# Mutating a minibinder against a Ligilactobacillus phage tail protein

The target is a phage tail protein from Ligilactobacillus, or possibly one domain of it.

Target sequence: MMVKINTKKLGLKKPVFVKVTVKKIKLADMMMNKLLKLGIEQDRTELLKERDSSNEDFVNNAIKMNNMEIEFADSAFDFLQKALNLSNKERDLAEDNLTFEELGNYINYVIMRIKGQSEEDIKAMMNSEVKKDKDPKKELDA

Starting binder sequence: SPSLTTKIDAVKARIVRTIFRIFGLRRRIRDDGDEDDEEELEEAREELSSALSELRRLLAMLQ

The two are predicted to dock like this:
Amino acid sequence: MMVKINTKKLGLKKPVFVKVTVKKIKLADMMMNKLLKLGIEQDRTELLKERDSSNEDFVNNAIKMNNMEIEFADSAFDFLQKALNLSNKERDLAEDNLTFEELGNYINYVIMRIKGQSEEDIKAMMNSEVKKDKDPKKELDA
Amino acid sequence: SPSLTTKIDAVKARIVRTIFRIFGLRRRIRDDGDEDDEEELEEAREELSSALSELRRLLAMLQ
Repeated sequence: MMVKINTKKLGLKKPVFVKVTVKKIKLADMMMNKLLKLGIEQDRTELLKERDSSNEDFVNNAIKMNNMEIEFADSAFDFLQKALNLSNKERDLAEDNLTFEELGNYINYVIMRIKGQSEEDIKAMMNSEVKKDKDPKKELDA
Repeated sequence: SPSLTTKIDAVKARIVRTIFRIFGLRRRIRDDGDEDDEEELEEAREELSSALSELRRLLAMLQ
């Protein structure tokens, strides 16, 4: 199965066509699992702030968060390079073109495409989540 | 009406988006220290916690 993946947000001129092999599916699943573990660690950091922490714990937590940011940015672009068969130059261009928020959205897009979701289903999913986030705030302000 | 698998995929995507939004907000706060950015960061942290709870709930329904 071949899937067309839009690369305009990476600063590339042409889309890529990805053969969805078992290897590509494993790459997508491994990347998603790594991101879910990161989300758990970010959430856990909030709990540590609520506890009385030693100076050593505070510094270690700050170093851990900085390392996580660096490692996940590199991991994310490693994933994109392998999943999309990007050259080193194409990877460098992608690194120059994406903010963190754009990177997160693009990783979602690539994973969902490899996992078999259509462009239209992905757009519908993203639009639904935006509306959901705004509605609860309006009700609480009443 | 979305299937359970579709709901799980959507929540995972929401978690990923929120993780990277938190990274971006933390960087902006270090650079500028805007009060609006700190409020956005708190909102993003609450959304992450909510999304993780929803994922746990949906995964329990697979059991």

Every structure and binding outcome here comes from computation, and none has been measured.

## Step 1: I15L and L48F

Binder I15, in helix 1, rests against target L36, while binder L48, in helix 2, meets target G39, Q42 and D43. The prediction for I15L with L48F on this target is a probable impairment, so the starting design remains the current lead.

L15 still touches target L36. F48 trades target Q42 for I40, and binder L52 loses target D43. The aromatic ring may fit poorly against this target helix, though either mutation could be responsible.

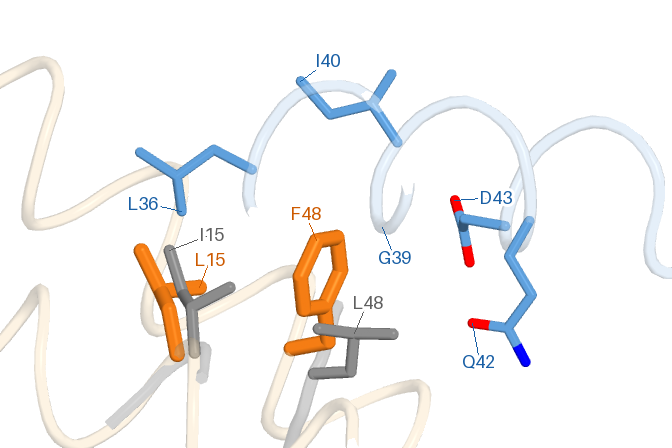
L48F and I15L near target L36, G39, I40, Q42 and D43, with old side chains gray, new ones orange and target residues blue. Here and below, any dashes link polar atoms that lie close in one sampled model; the text follows the consensus of the predictions, so the two can differ.

## Step 2: A13H and R45A

In helix 1, A13 makes a backbone hydrogen bond to target N108. In helix 2, R45 forms a salt bridge with target E46 but lies near the similarly charged target K49. In this binder, the pair is predicted to boost binding, and both mutations enter the current lead.

H13 keeps the backbone bond, adds a hydrogen bond to N108 and nestles among target M32, N108, I111 and M112. A45 has no lasting contact, and binder F20 gains target F72. Histidine plausibly fills space that alanine leaves empty, although relief of repulsion at position 45 may also help.

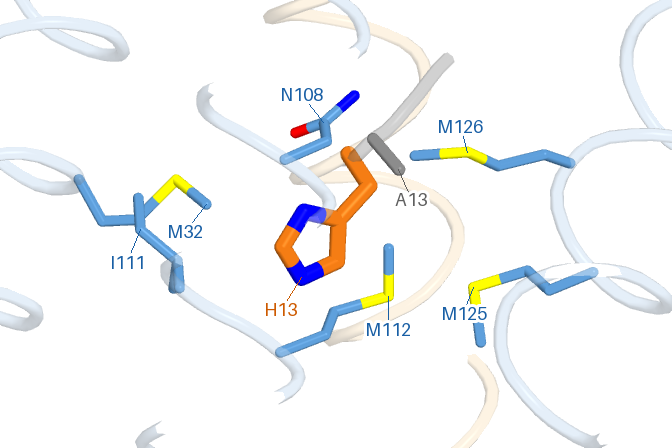
A13H among target M32, N108, I111 and M112.

## Step 3: S1G and D9I

Neither S1, at the binder's tip, nor D9, in helix 1, has a stable target contact. Under S1G and D9I, predicted binding is essentially unaffected, and neither is kept.

I9 reaches target M125, binder F23 gains target M68, and G1 stays free. Extra hydrophobic contact evidently need not produce a better design.

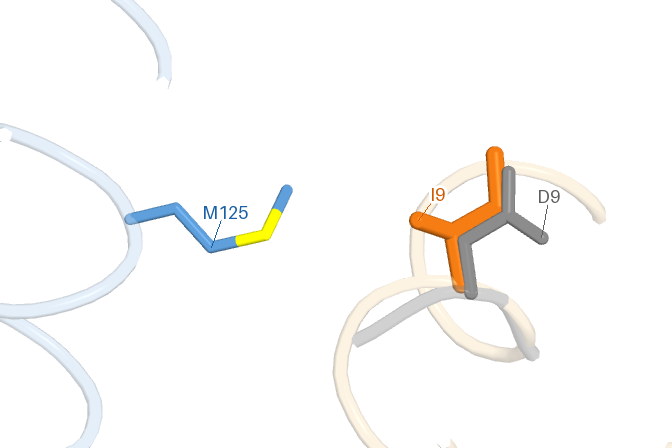
D9I beside target M125.

## Step 4: R30H and L41V

R30, in helix 1, hydrogen-bonds to target N66 and forms a salt bridge with target E69. L41, in helix 2, has no regular partner on the target. Carrying R30H and L41V, the binder is expected to attach less firmly, so the current lead stands.

Neither new residue engages the target. Binder I19 and F23 lose target L38, while I19 gains target F72. Histidine is shorter than arginine and mostly uncharged, making the lost polar links a likely cause, though L41V may contribute.

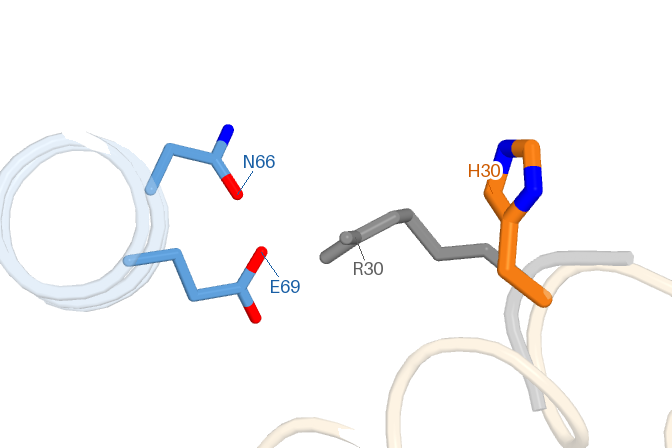
R30H with target N66 and E69.

## Step 5: A45Y

A45, in helix 2, makes no sustained contact with the target. A45Y is modelled as a probable wash, and the current lead keeps alanine.

Tyrosine extends to target E46, and binder I19 picks up target L35. These additions seem insufficient to make a difference by themselves.

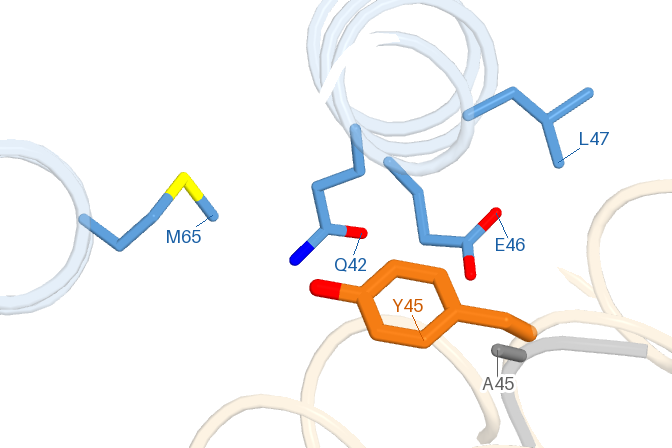
A45Y near target Q42, E46, L47 and M65.

## Step 6: R21M and D32P

Both sites are in helix 1, where R21 grazes target E101 and D32 has no consistent target contact. In this binder, R21M with D32P is predicted to reduce binding, and both are dropped.

M21 lies against target E101, while binder L55 loses target L36. Removing a positive charge near glutamate could be costly. So could proline, which lacks the backbone hydrogen that helps hold a helix together.

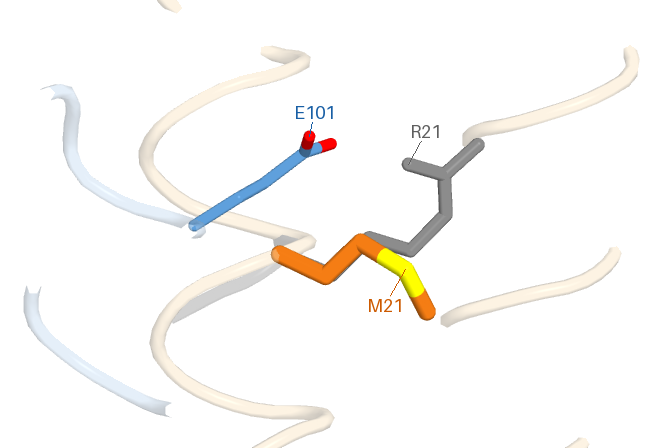
R21M beside target E101.

## Step 7: R27Q and A45Y

Neither R27, in helix 1, nor A45, in helix 2, reliably touches the target. Under R27Q and A45Y, computed binding is better, and this design becomes the current lead.

Q27 settles against target F100, Y45 meets target E46, and binder F23 gains target M68. Because A45Y alone changes little in step 5, the gain probably depends on R27Q, by itself or together with tyrosine. Neutral glutamine may sit more comfortably than arginine beside this hydrophobic patch.

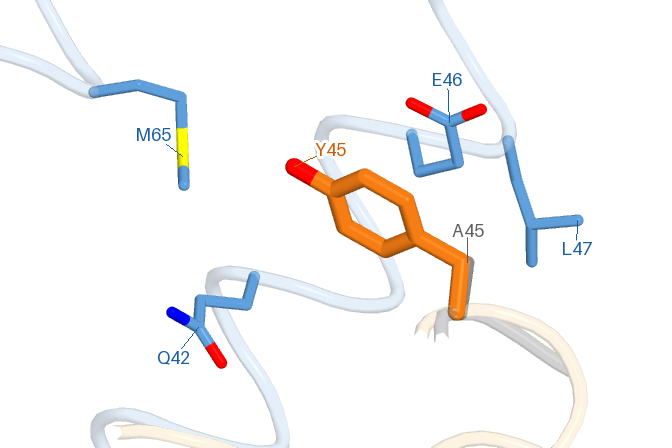
A45Y with target Q42, E46, L47 and M65.

## Step 8: V16N and I22Q

In helix 1, V16 tucks against target M32, L35 and N108, and I22 leans on target Q42. Carrying V16N and I22Q, the binder is expected to attach far less firmly. Neither is retained.

N16 keeps target L35 and hydrogen-bonds to N108 but loses M32, while Q22 hydrogen-bonds to target Q42. Binder I19 also loses target L38, and binder F20 loses target F100 and L103. Polar groups must shed water to enter an interface, and the new bonds probably fail to repay that cost and the lost packing. The two mutations' shares cannot be separated.

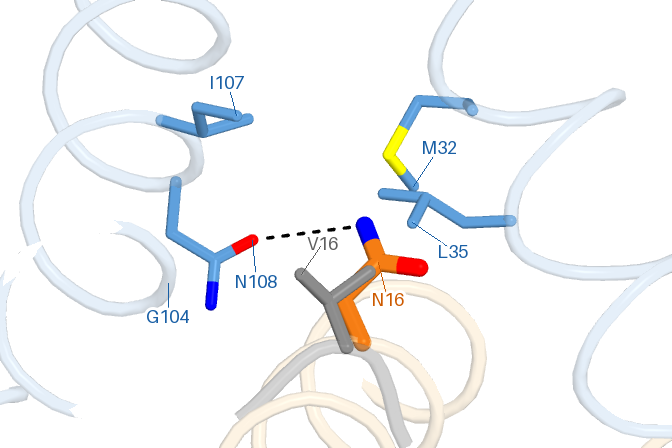
V16N among target M32, L35, G104, I107 and N108.

## Step 9: R21N and R26I

In helix 1, R21 contacts target E101. R26 lies along target M65 and E69, with a hydrogen bond to N66 and a salt bridge to E69. The computed verdict on R21N with R26I is a probable impairment, leaving the current lead in place.

N21 only brushes target E101, and I26 keeps just a marginal contact with target M65. Both replacements are shorter and neutral, so the combined loss of reach and positive charge near these glutamates is a plausible cause.

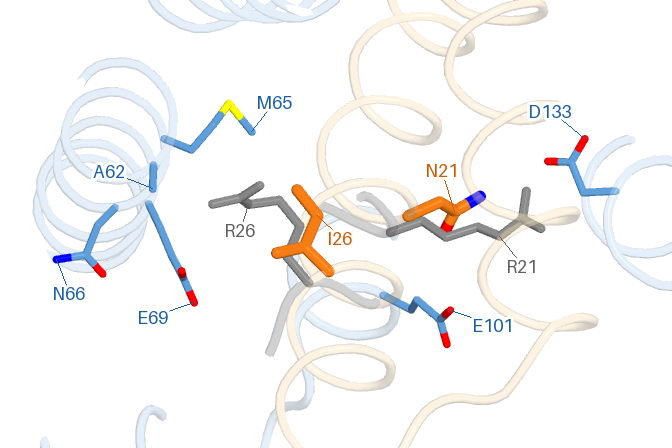
R26I and R21N near target M65, N66, E69 and E101.

## Step 10: S50A

S50, in helix 2, has no persistent target contact. In this binder, S50A is predicted to leave binding about the same, and it is not adopted.

Alanine also stays clear of the target, which fits the outcome. Binder I19 gains a backbone hydrogen bond to target Q42, without evident benefit.

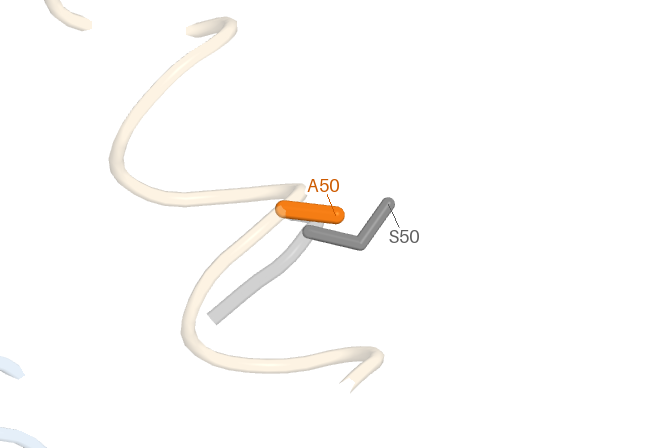
S50A, with no target residue close enough to be drawn.

## Step 11: I19A

I19, in helix 1, presses against target L35, L38 and G39. Under I19A, modelled binding is better, and the mutation joins the current lead.

A19 keeps target L38 and makes a backbone hydrogen bond to target Q42. Binder R28 gains a salt bridge with target E101, and binder Y45 reaches target Q42. This gain belongs to a single mutation. Alanine favors helices, and its small size may let the surrounding residues seat better against the target.

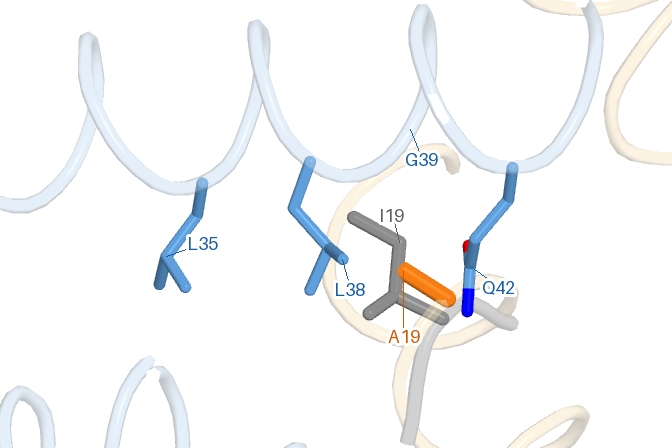
I19A facing target L35, L38, G39 and Q42.

## Step 12: A19S and R26H

In helix 1, A19 contacts target L38 and Q42, while R26 engages target M65, N66 and E69. Carrying A19S and R26H, the binder is expected to attach with roughly equal firmness, so the current lead is unchanged.

S19 preserves alanine's contacts and adds a hydrogen bond to target Q42. H26 keeps only target M65, and binder R28 loses its salt bridge. The new bond may offset these losses, or the R26 salt bridge may matter less than step 9 suggests.

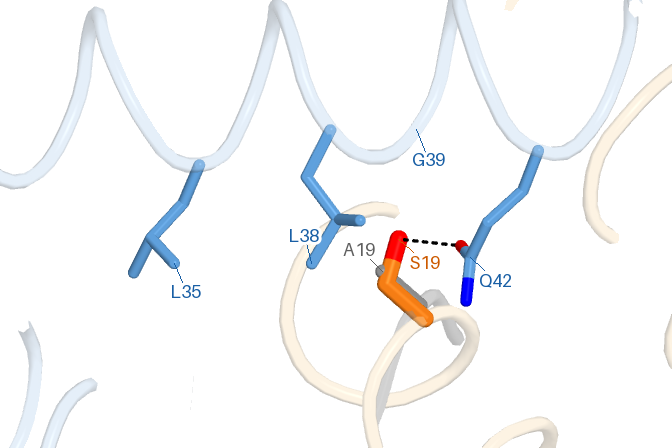
A19S facing target L35, L38, G39 and Q42.

## Step 13: K12E and L52F

K12, in helix 1, lies across target M32 and L36. L52, in helix 2, touches target I40 and D43. For K12E with L52F, the prediction is a probable impairment, and both are discarded.

E12 keeps the same partners, while F52 exchanges target D43 for G39. Binder F23 gains target Q42, and binder R28 loses its bridge to target E101. Charge reversal or added bulk could be at fault, and the contacts do not settle which.

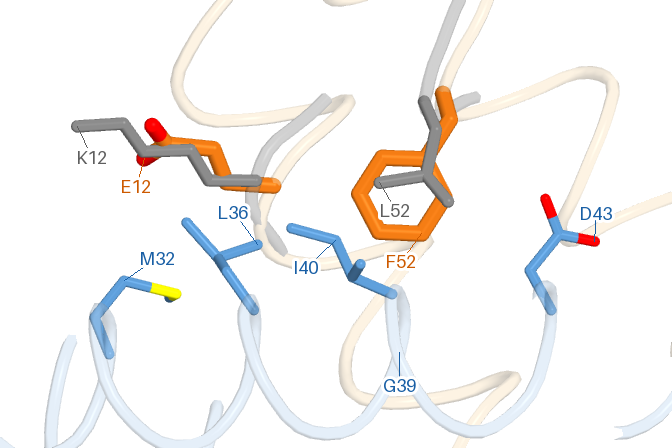
L52F and K12E near target M32, L36, G39, I40 and D43.

## Step 14: I15V and F20M

In helix 1, I15 touches target L36, and F20 sits among target L35, F100, L103 and G104. In this binder, I15V with F20M reduces predicted binding, so the current lead stays.

V15 retains target L36, but M20 contacts only target F72 and G104. Binder A19, Q27 and R28 lose target L38, F100 and E101, respectively. Flexible methionine probably fills this hydrophobic pocket less well than a broad ring, although I15V may share the blame.

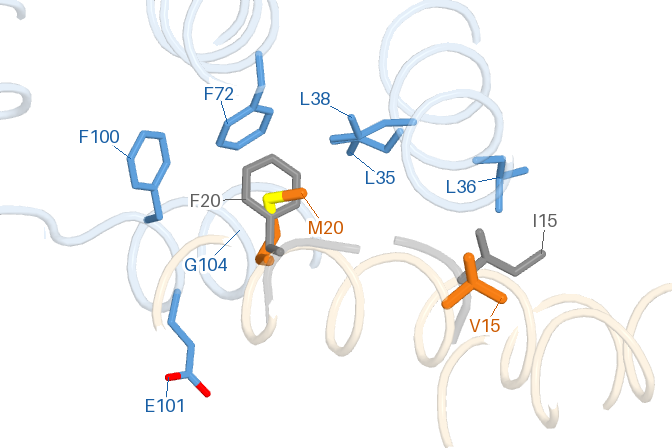
F20M and I15V among target L35, L36, F72, F100 and G104.

## Step 15: H13Q and I15L

In helix 1, H13 contacts target M32, I111 and M112 and hydrogen-bonds to N108, while I15 meets target L36. Under H13Q and I15L, predicted binding is worse, and neither is carried forward.

Q13 keeps the backbone bond and still touches target N108 and M112, but loses M32, I111 and the additional hydrogen bond. L15 stays on target L36. The missing ring is a reasonable explanation, yet I15L also appears in the setback of step 1 and may carry its own cost.

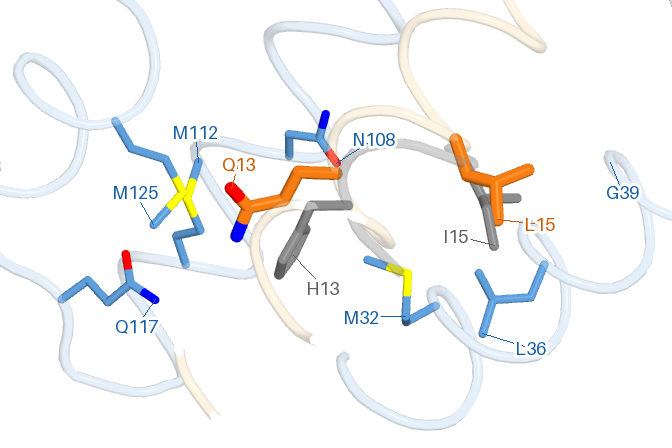
H13Q and I15L near target M32, L36, N108 and M112.

## Step 16: I22T and L52M

I22, in helix 1, rests on target Q42, and L52, in helix 2, on target I40 and D43. Carrying I22T and L52M, the binder is expected to attach far less firmly, and the current lead holds.

T22 hydrogen-bonds to target Q42, and M52 keeps only target I40. Binder R17 gains target N105, while binder R28 loses its salt bridge. As in step 8, a large decline accompanies a polar residue at position 22. This suggests that nonpolar packing suits the site, although neither step isolates it.

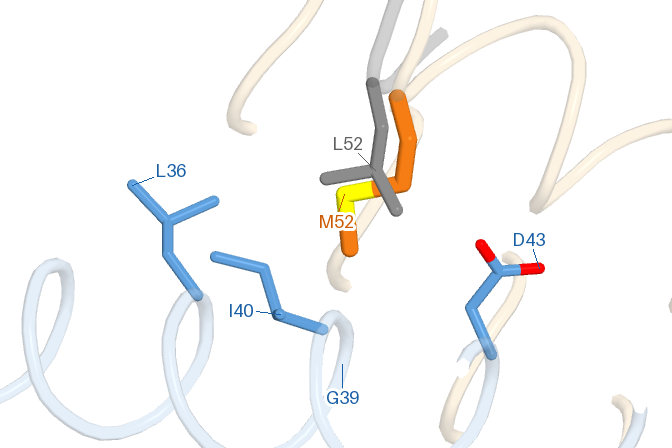
L52M near target L36, G39, I40 and D43.

## Step 17: H13I and F23L

In helix 1, H13 sits among target M32, N108, I111 and M112, and F23 spans target L38, M68, E69, F72 and F100. H13I with F23L is computed to be a probable impairment, and the pair is set aside.

I13 keeps the backbone bond and gains target M125, but loses M32, I111 and the additional bond to N108. L23 loses target M68 and F72, and binder Q27 loses target F100. At either site, a branched side chain may cover the surface less well than a flat ring.

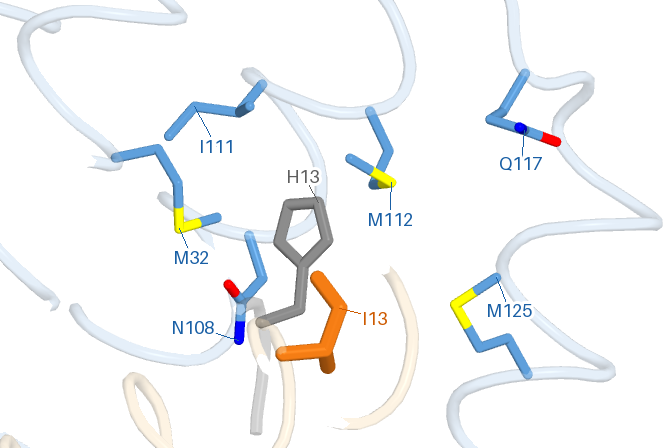
H13I among target M32, N108, I111, M112 and M125.

## The final design: A13H, I19A, R27Q and R45Y

The best design is the one from step 11. Its predicted binding is far better than that of the starting binder, and its interface is modelled with confidence.

Final binder sequence: SPSLTTKIDAVKHRIVRTAFRIFGLRQRIRDDGDEDDEEELEEAYEELSSALSELRRLLAMLQ

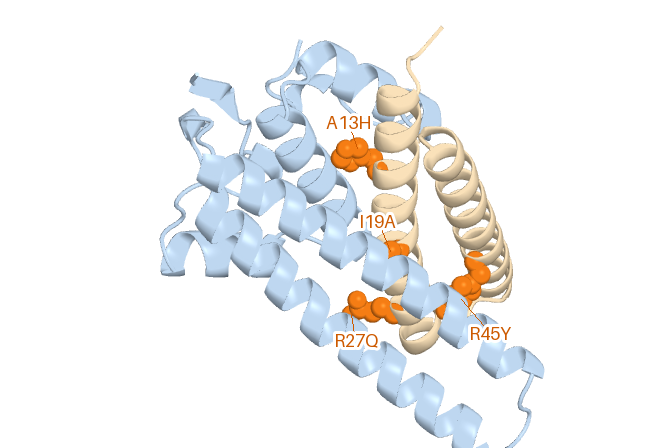
The whole final complex, with the target pale blue, the binder pale orange and side chains that differ from the start as orange spheres.

## What this target wants from a binder

The predictions favor an interface carried mainly by binder helix 1, with F20 and F23 against the hydrophobic patch around target L35, L38 and F100, supported by nonpolar binder I15, V16 and I22. Histidine appears to suit binder position 13, where it combines ring packing with hydrogen bonding to target N108. The clearest evidence is for a small residue at binder position 19, since most other preferences rest on paired mutations.

Farther along that helix, the favored design has glutamine at 27 beside target F100, and arginines facing target E69 and E101, though histidine at 26 is tolerated alongside A19S. Helix 2 contributes leucines at 48 and 52 against the target stretch from G39 to D43, plus a tyrosine at 45 that shows no clear benefit alone.

The predictions argue against polar residues at binder positions 16 and 22, even when they add hydrogen bonds. They also disfavor designs that remove the rings at 13, 20 or 23, put phenylalanine at 48 or 52, replace the arginines at 21 or 30, or place proline at 32 in helix 1.